# Reading a minibinder interface on an integron gene cassette protein

A phenylalanine near the start of the target chain offers its ring from a strand, with more strands beside it and acidic loops nearby. This is the site a 72-residue helical minibinder faces on an integron gene cassette protein from Gammaproteobacteria.

Target sequence: MSISLFLEVEVGSSFEAVLQALDSIQVAYSDDLDKLQGYLPASNTGFGFRIVEPSEAVVAEGLEAEWRMGLLGSFHFRASGFECAWEEICRFIKRYAAVCESRFVLSFQFESIYAARFEQDLIFPDPAAP

Starting binder: QETVEERYRSLRSFLADEAVRFFFGGPSVSAEGFRDALARFAPYLPEFSPERRDQLNRIAGLILRRLEREEQ

This is the structural model for those sequences.
């Protein structure tokens, strides 16, 4: 069984901050340069990021966002590897929050929120941060 | 015998998988193909709460809008 977490990031965000936060050197750009993909090295979690233009309303449940999504990311991994994947994803999220000011929400299937920045502070609403 | 909860979770999982396929890789899914797949779930929608139906519509709408835009 596979799990997908989706990262919705405020419009105006770029791939530069994503690349700075990634622990992987195995990153592939698409020819159109609006998509990047790769795998996190410890868990083999697949990731992808895309610029979303025009922007979209934030979808994650329970969030009353006033901001619009302009970048969408995903992390895809086997449920049996959740602990290792989550540790690597948390490391990415903490690094990402440190290198840019974008608001964002990380959710399971656009439902349960696993991490967010609604204003300035990084929040893990039911934290089991590694 | 599948429960309402299991059908709901199956549909959420389907939408998440399609979002991954569309946004991040794999063979292109047409807007028509996506609508056809959604039509298979239409008979089950009345079983779900209004809140759940709204969430499913938001996710499906996100995917459809992007599929239609990229097909133009």
């Amino acid at each position: 069984m596979s799990i997908s977490l989706f990262l919705e990031v405020e419009v105006g965000s770029s791939f530069e901050a994503v690349l700075q936060a990634l622990d992987s050197i195995q990153v592939a750009y698409s020819d159109d340069l609006d998509k990047l993909q790769g795998y996190l090295p410890a868990s083999n979690t697949g990731f992808g990021f895309r610029i979303v233009e025009p922007s979209e309303a934030v979808v994650a449940e329970g969030l009353e966002a006033e901001w619009r999504m302009g970048l969408l990311g995903s992390f895809h991994f086997r449920a049996s590897g959740f602990e290792c994947a989550w540790e690597e994803i948390c490391r990415f999220i903490k690094r990402y929050a440190a290198v840019c000011e974008s608001r964002f929400v990380l959710s399971f299937q656009f439902e349960s929120i696993y991490a967010a920045r609604f204003e300035q502070d990084l929040i893990f609403p039911d934290p089991a941060a590694p | 015998q599948e429960t309402v909860e299991e059908r709901y979770r199956s549909l959420r999982s389907f939408l998440a998988d399609e979002a991954v396929r569309f946004f991040f890789g794999g063979p292109s899914v047409s807007a028509e193909g996506f609508r056809d797949a959604l039509a298979r779930f239409a008979p089950y929608l009345p079983e779900f709460s209004p809140e759940r139906r709204d969430q499913l519509n938001r996710i499906a709408g996100l995917i459809l809008r992007r599929l239609e835009r990229e097909e133009q």

Every structure and outcome here is computed, and none is measured in an experiment. All edits are in the binder. Each design is built from and compared with the best design so far, and its edits carry forward only if it is predicted to be better.

## 1. Positions 12, 22 and 24

Does a design with Arg12 to Gln, Phe22 to Met and Phe24 to Leu outperform the start? No, it is predicted to bind far worse.

Originally, Arg12 hydrogen-bonds to the backbone of target Gln109, Phe22 bonds through its own backbone to target Arg50, and Phe24 rests on target strand residues including Gly48, Phe49 and Leu72. Leucine may cover that surface poorly, but the variant has no reliable placement and no single edit can be blamed.

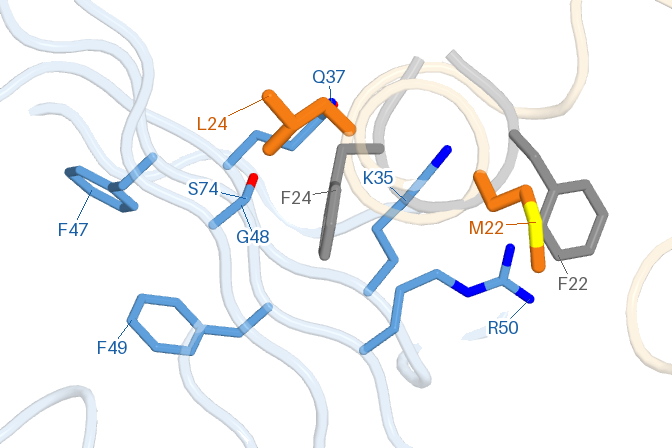
Phe24 to Leu and Phe22 to Met, laid onto the earlier pose near target Gly48, Phe49 and Arg50, with old side chains gray, new ones orange and target residues blue. Only one of the repeated predictions is pictured each time, with dashes for its possible hydrogen bonds; a bond that most other predictions lack is treated as absent in the text.

## 2. Positions 9, 22 and 62

Do Arg9 to Asn, Phe22 to Leu and Leu62 to His improve or worsen binding? They worsen it greatly in the prediction.

Asparagine cannot keep Arg9's salt bridge to target Glu111, and histidine brings polarity where Leu62 meets target Val59, Met69 and Phe110. Either could matter, as could the edit at 22, but the new complex is too uncertain to tell.

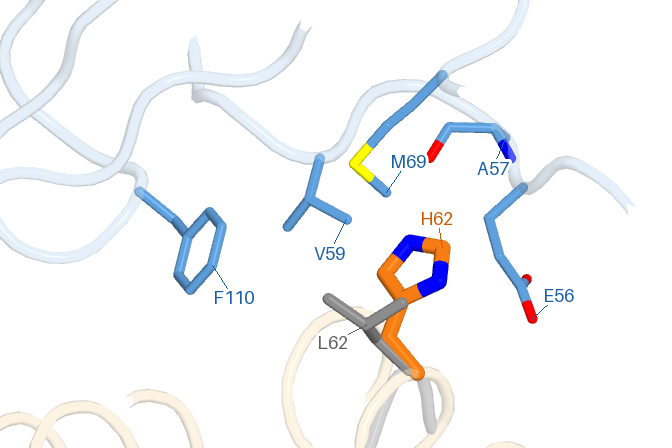
Leu62 to His, laid onto the earlier pose near target Val59, Met69 and Phe110.

## 3. Positions 16, 24 and 66

Can you make Ala16 to Leu, Phe24 to Trp and Arg66 to Ala without losing binding? Yes, predicted binding holds about steady.

Leu16 keeps alanine's contacts with target Phe6 and Gln109 and adds Phe110. Trp24 moves to another patch, at target Tyr39, Gly46 and Phe47. Ala66 gives up arginine's contacts, including a salt bridge to target Glu56. Gains may be offsetting losses, and the starting binder stays.

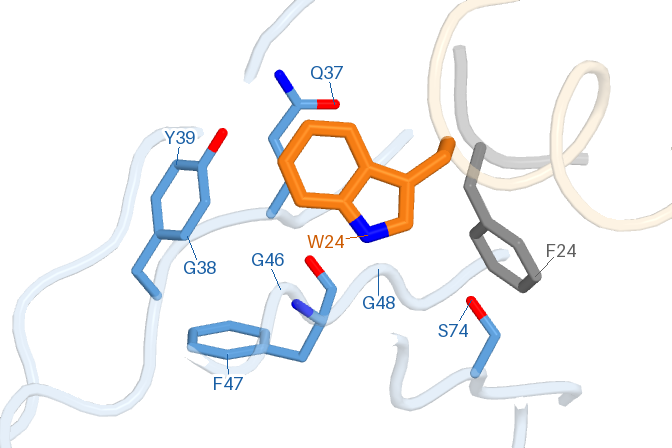
Phe24 to Trp beside target Tyr39, Gly46 and Phe47.

## 4. Position 62

Which way does binding move with Leu62 to Met? Downward, by prediction.

Methionine, in the binder's third helix, still touches target Glu56, Met69 and Phe110 but trades Val59 for Leu72. Binder Arg66 also loses its salt bridge to target Glu56. Both side chains at 62 are hydrophobic, so leucine's branched shape may simply fit better.

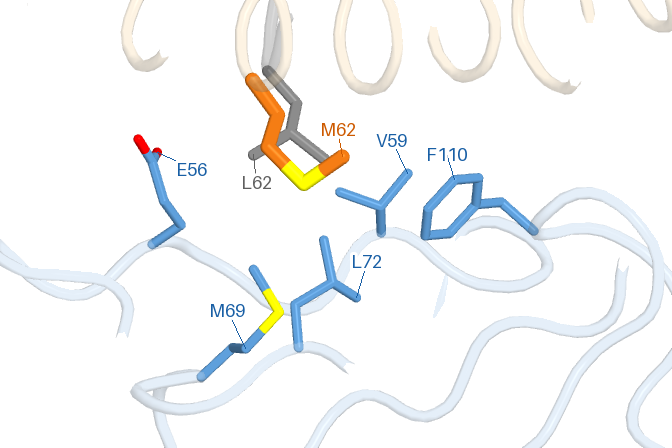
Leu62 to Met among target Val59, Met69, Leu72 and Phe110.

## 5. Position 12

Is the design with Arg12 to Leu a stronger binder? No, it is predicted to be weaker.

Leucine still leans on target Glu111 from the first helix, but its side chain cannot replace arginine's hydrogen bond to the backbone of target Gln109. This polar, acidic loop seems to suit a long, positively charged donor.

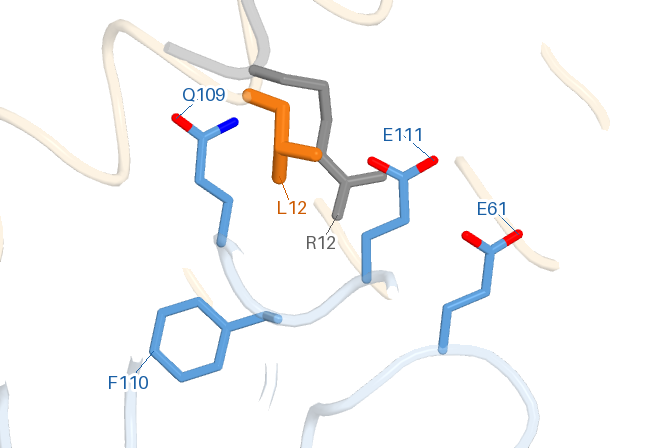
Arg12 to Leu near target Gln109 and Glu111.

## 6. Positions 9, 12 and 65

Would Arg9 to Leu, Arg12 to Lys and Arg65 to Lys hurt binding? Yes, they are predicted to hurt badly.

The original arginines meet target Glu111, Gln109 and Glu56. Leucine removes a charge, while the lysines keep theirs but lose arginine's broad hydrogen-bonding tip. The variant cannot be placed with confidence, and the individual effects remain unknown.

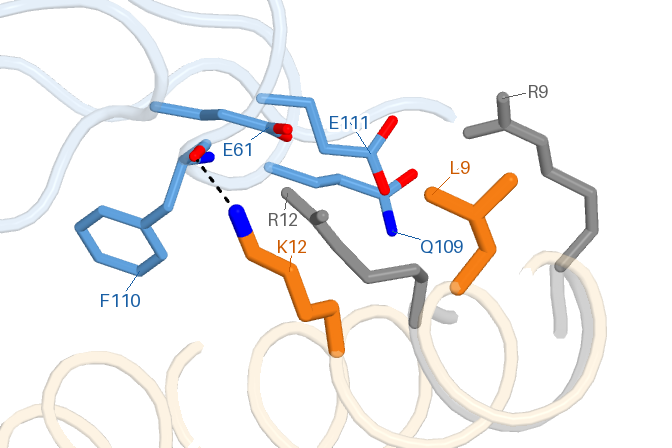
Arg12 to Lys and Arg9 to Leu near target Gln109 and Glu111.

## 7. Positions 23, 62 and 66

Does a design with Phe23 to Glu, Leu62 to Asn and Arg66 to Tyr beat the best design so far? No, its predicted binding falls far short.

Phe23 normally lies against target Arg50 and Leu72. Glutamate might pair with the arginine but is a poor partner for leucine. Asn62 also makes a hydrophobic contact polar, and Tyr66 cannot form a salt bridge with target Glu56. No dependable pose emerges to test these explanations.

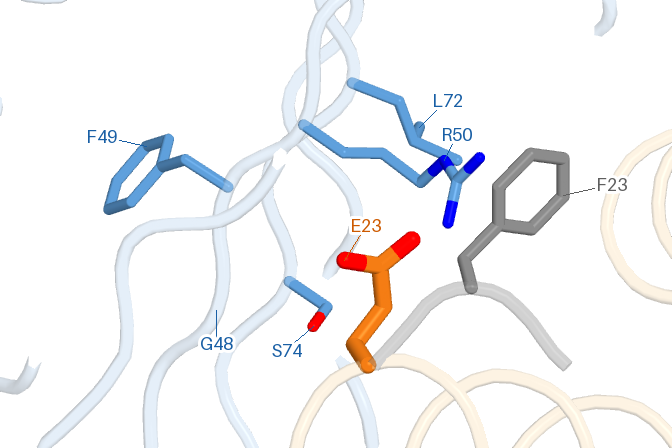
Phe23 to Glu near target Arg50 and Leu72.

## 8. Positions 23, 55 and 62

Do Phe23 to Arg, Gln55 to Thr and Leu62 to Arg help or harm binding? The prediction is severe harm.

Arg23 would put a positive charge by target Arg50, and Arg62 another among target Val59, Met69 and Phe110. Threonine shortens a side chain that touched target Glu61. Burying charge is a plausible cost, though the binder's position is unresolved.

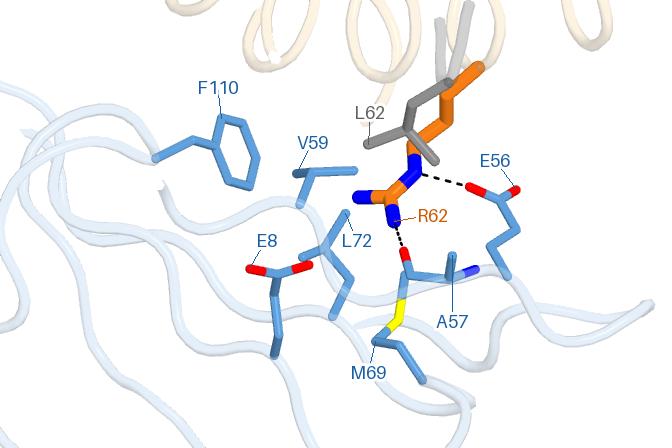
Leu62 to Arg near target Glu56, Val59, Met69 and Phe110.

## 9. Positions 8, 9 and 55

Is binding preserved with Tyr8 to Lys, Arg9 to Asn and Gln55 to Tyr? No, it is expected to drop sharply.

Tyr8 has no consistent target contact at this stage. Asn9 forfeits the salt bridge to target Glu111, and Tyr55 brings a bulky ring to where glutamine met target Glu61. Without a trustworthy complex, the cause stays open.

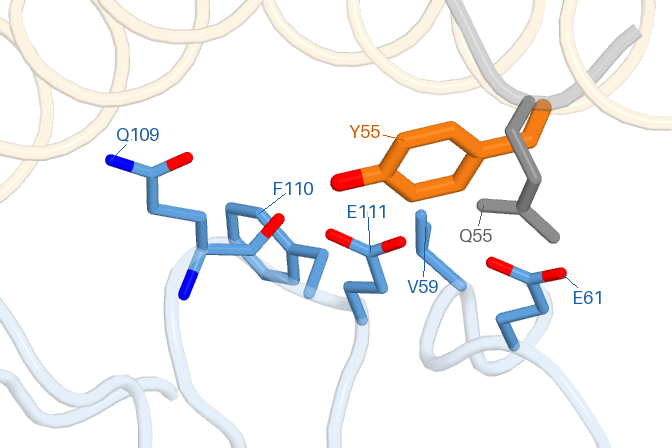
Gln55 to Tyr, laid onto the earlier pose near target Val59, Glu61 and Phe110.

## 10. Position 13

Where does Ser13 to Arg take binding? Nowhere much; the prediction stays flat.

Serine only grazes target Gln109, and arginine only grazes target Met1 and Ser2. Binder Ala16 loses touch with target Phe6 at no evident cost. Position 13 seems to sit at the rim, and serine stays.

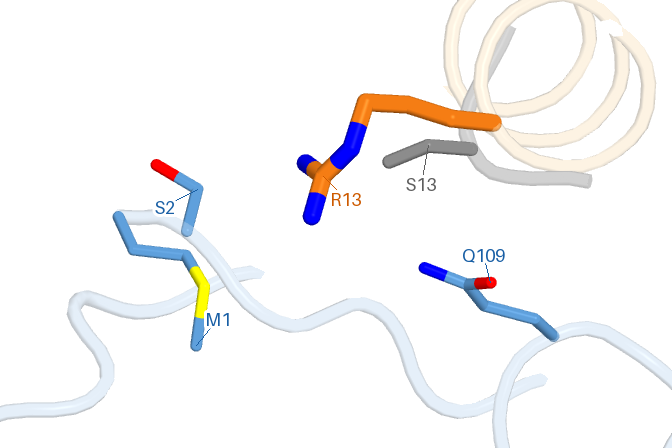
Ser13 to Arg near target Met1, Ser2 and Gln109.

## 11. Position 5

Does Glu5 to Asp make a stronger binder? Yes, it is predicted to be stronger, and it becomes the best design so far.

Neither residue has a lasting target contact, but the first helix engages differently. Binder Tyr8 gains a hydrogen bond to target Glu111 as Arg9 loses its salt bridge there. Binder Arg12 now bonds to the side chain of target Gln109 instead of its backbone. The effect appears indirect, and the contacts do not show how aspartate causes it.

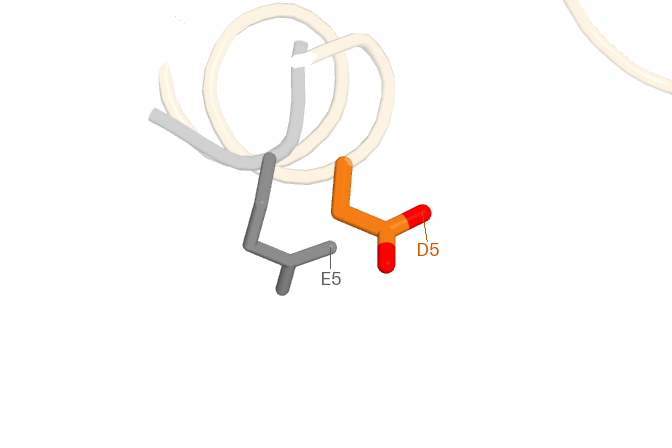
Glu5 to Asp, with no target residue close enough to draw.

## 12. Position 55

Would Gln55 to Lys weaken the binder's hold? No, it likely has no real predicted effect.

In the best design so far, Gln55 hydrogen-bonds to the backbone of target Val59, Gly62 and Phe110. Lysine does much the same, with target Ala60 replacing Gly62. Either donor seems able to serve this loop backbone, and the edit is not kept.

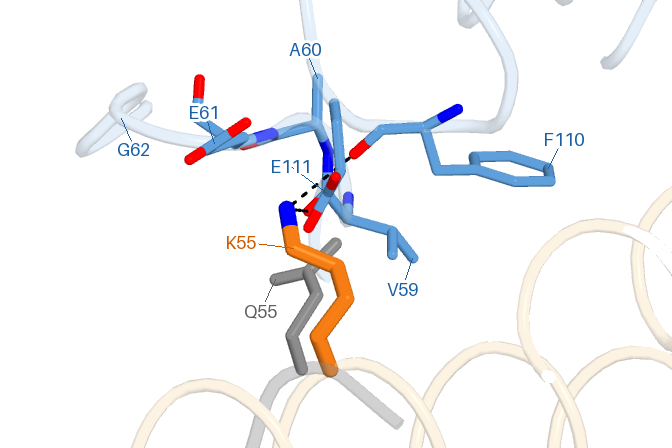
Gln55 to Lys near target Val59, Ala60, Gly62 and Phe110.

## 13. Position 12

With Asp5 in place, does Arg12 to Leu outperform the best design so far? No, it is predicted to underperform by a wide margin.

Arg12 now has a hydrogen bond to target Gln109 and a salt bridge to Glu111, whereas leucine merely touches Glu111. Binder Tyr8 loses its bond to that glutamate too, and the return of Arg9's salt bridge does not compensate. The cost exceeds that in design 5, perhaps because Arg12 now does more.

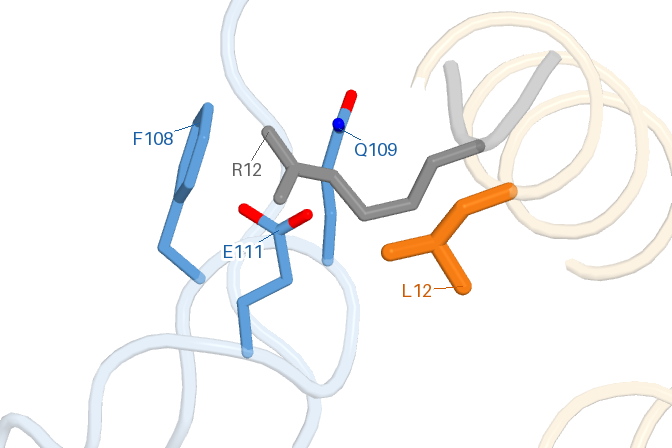
Arg12 to Leu near target Phe108, Gln109 and Glu111.

## 14. Positions 19, 58 and 69

Do Ala19 to Phe, Arg58 to Met and Arg69 to Tyr improve or worsen binding? They are predicted to worsen it greatly.

Phe19 extends alanine's contact with target Phe6 to Leu72 and Phe110, and Tyr69 adds target Glu53 to the existing Pro54 contact. Met58 touches target Val59 but drops arginine's hydrogen bonds to the backbone of Val58 and Leu63. Binder Tyr8 also loses its bond to target Glu111. The lost polar contacts may outweigh the added packing.

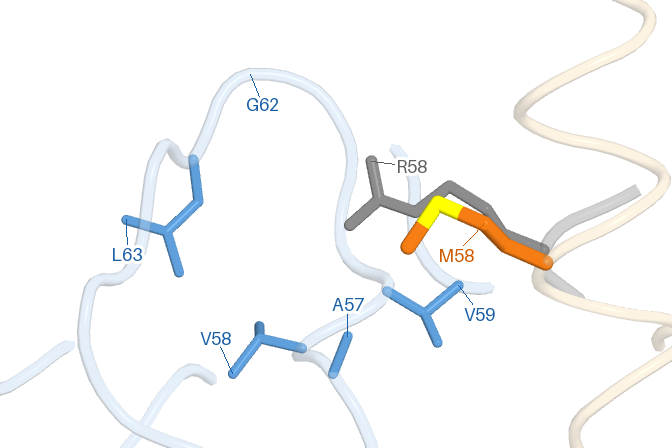
Arg58 to Met near target Val58, Val59, Gly62 and Leu63.

## 15. Positions 19, 29 and 55

Can you make Ala19 to Leu, Val29 to Ile and Gln55 to Lys without losing binding? Yes, predicted binding improves, and all three edits carry forward.

Leu19 reaches beyond target Phe6 to Leu72 and Phe110, a good chemical match. Lys55 rests on target Phe110 and bonds to its backbone, while loop position 29 stays off the interface. Lys55 alone was neutral, which makes Leu19 a tempting explanation. Still, it is never isolated, and Phe19 reached the same residues in a design that fared badly.

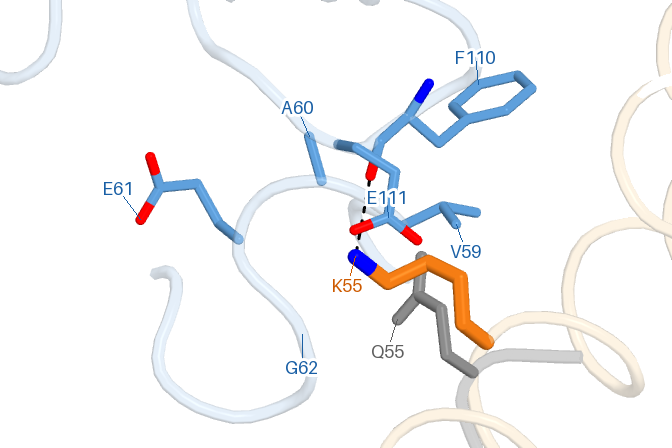
Gln55 to Lys near target Val59, Phe110 and Glu111.

## 16. Positions 18, 30 and 37

Which way does binding move with Glu18 to Gln, Ser30 to Thr and Ala37 to Leu? Upward in the prediction, making this the best design so far.

None of these positions holds a contact with the target, before or after. Binder Phe23 takes over Phe22's backbone bond to target Arg50, and Phe24 gains contact with target Phe6 and a backbone bond to Lys35, while Leu19 leaves target Leu72. The edits may adjust how the binder presents its aromatic rings, but their shares cannot be separated.

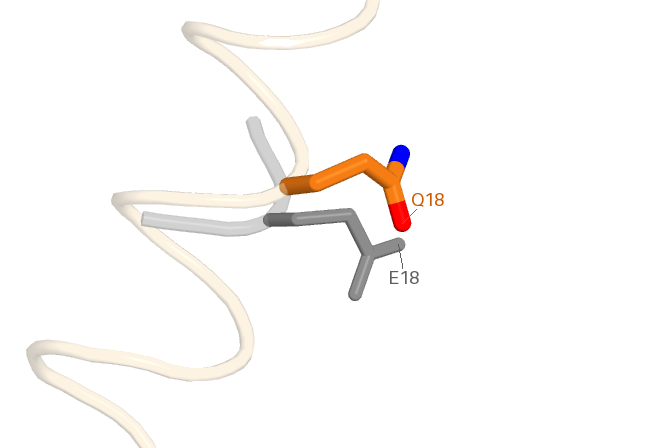
Glu18 to Gln, with no target residue close enough to draw.

## 17. Position 13

Is the design with Ser13 to Glu a stronger binder? No, it is predicted to bind about as well.

Ser13 now hydrogen-bonds to target Gln109, while glutamate only brushes Gln109 and Ser2. That bond appears dispensable, consistent with a rim position that also accepted arginine. Serine stays.

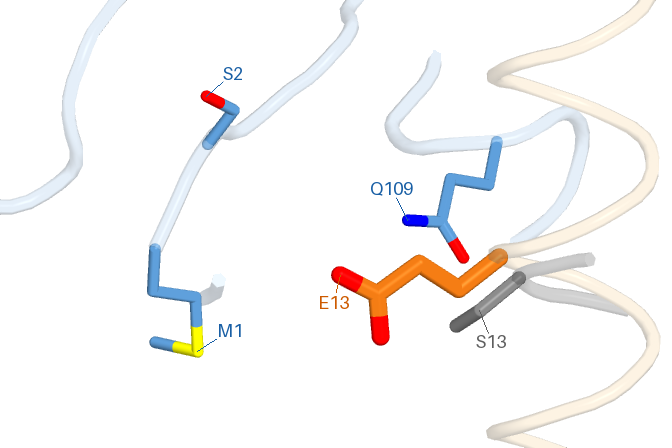
Ser13 to Glu near target Met1, Ser2 and Gln109.

## 18. Positions 24, 62 and 69

Would Phe24 to His, Leu62 to Ile and Arg69 to Phe hurt binding? Yes, the predicted loss is large.

His24 leaves phenylalanine's broad seat around target Phe6, Phe49 and Leu72 for Gly46 and Phe47. Ile62 keeps leucine's contacts with target Glu56 and Met69, and Phe69 loses arginine's bond to the backbone of target Glu53. The smaller, more polar ring at 24 is a reasonable suspect, though Trp24 also moved away in a design that held steady.

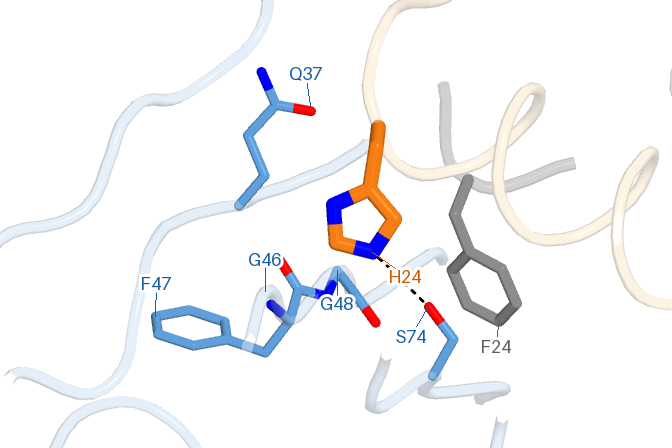
Phe24 to His near target Gly46, Phe47 and Gly48, with the old binder laid onto the new pose.

## What this target wants

Design 16 is the best overall, with a confidently modelled interface and far better predicted binding than the start. It carries Glu5 to Asp, Glu18 to Gln, Ala19 to Leu, Val29 to Ile, Ser30 to Thr, Ala37 to Leu and Gln55 to Lys.

Final binder: QETVDERYRSLRSFLADQLVRFFFGGPSITAEGFRDLLARFAPYLPEFSPERRDKLNRIAGLILRRLEREEQ

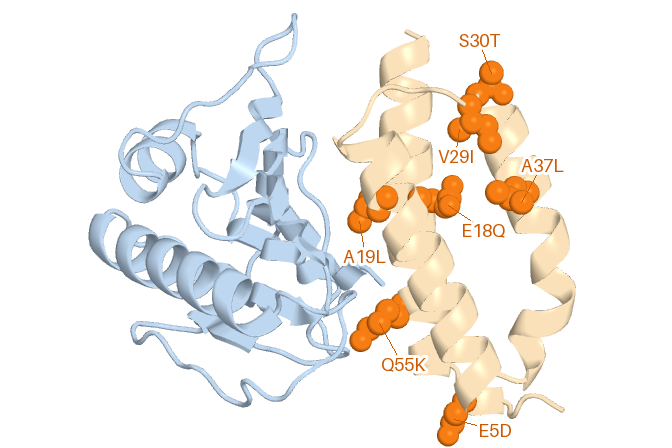
The final complex, with the target pale blue, the binder pale orange and side chains that differ from the start as orange spheres.

The predictions favor a hydrophobic center. Binder Ala16, Leu19, Val20 and Phe24 gather around target Phe6, while Phe23 and Phe24 cover the strands near target Leu72. From the third helix, Ile59 meets target Phe110 and Leu62 meets target Met69.

Around this center, they favor hydrogen-bond donors and positive charge. Binder Arg12 is the best-supported choice, engaging target Gln109 and Glu111, with Tyr8 and Lys55 also reaching Glu111. Binder Arg58 and Arg69 bond to target loop backbone, Arg65 pairs with target Glu56, and Arg66 pairs with target Asp34 despite lying near the like-charged Arg50.

Position 13 looks tolerant, and positions outside the interface are worth varying. The predictions argue most directly against leucine at 12 and methionine at 62. On the weaker evidence of combined edits, they also discourage charge at 23, polar residues at 62, smaller side chains at 24, and replacing the arginines at 58 and 69 with hydrophobic residues.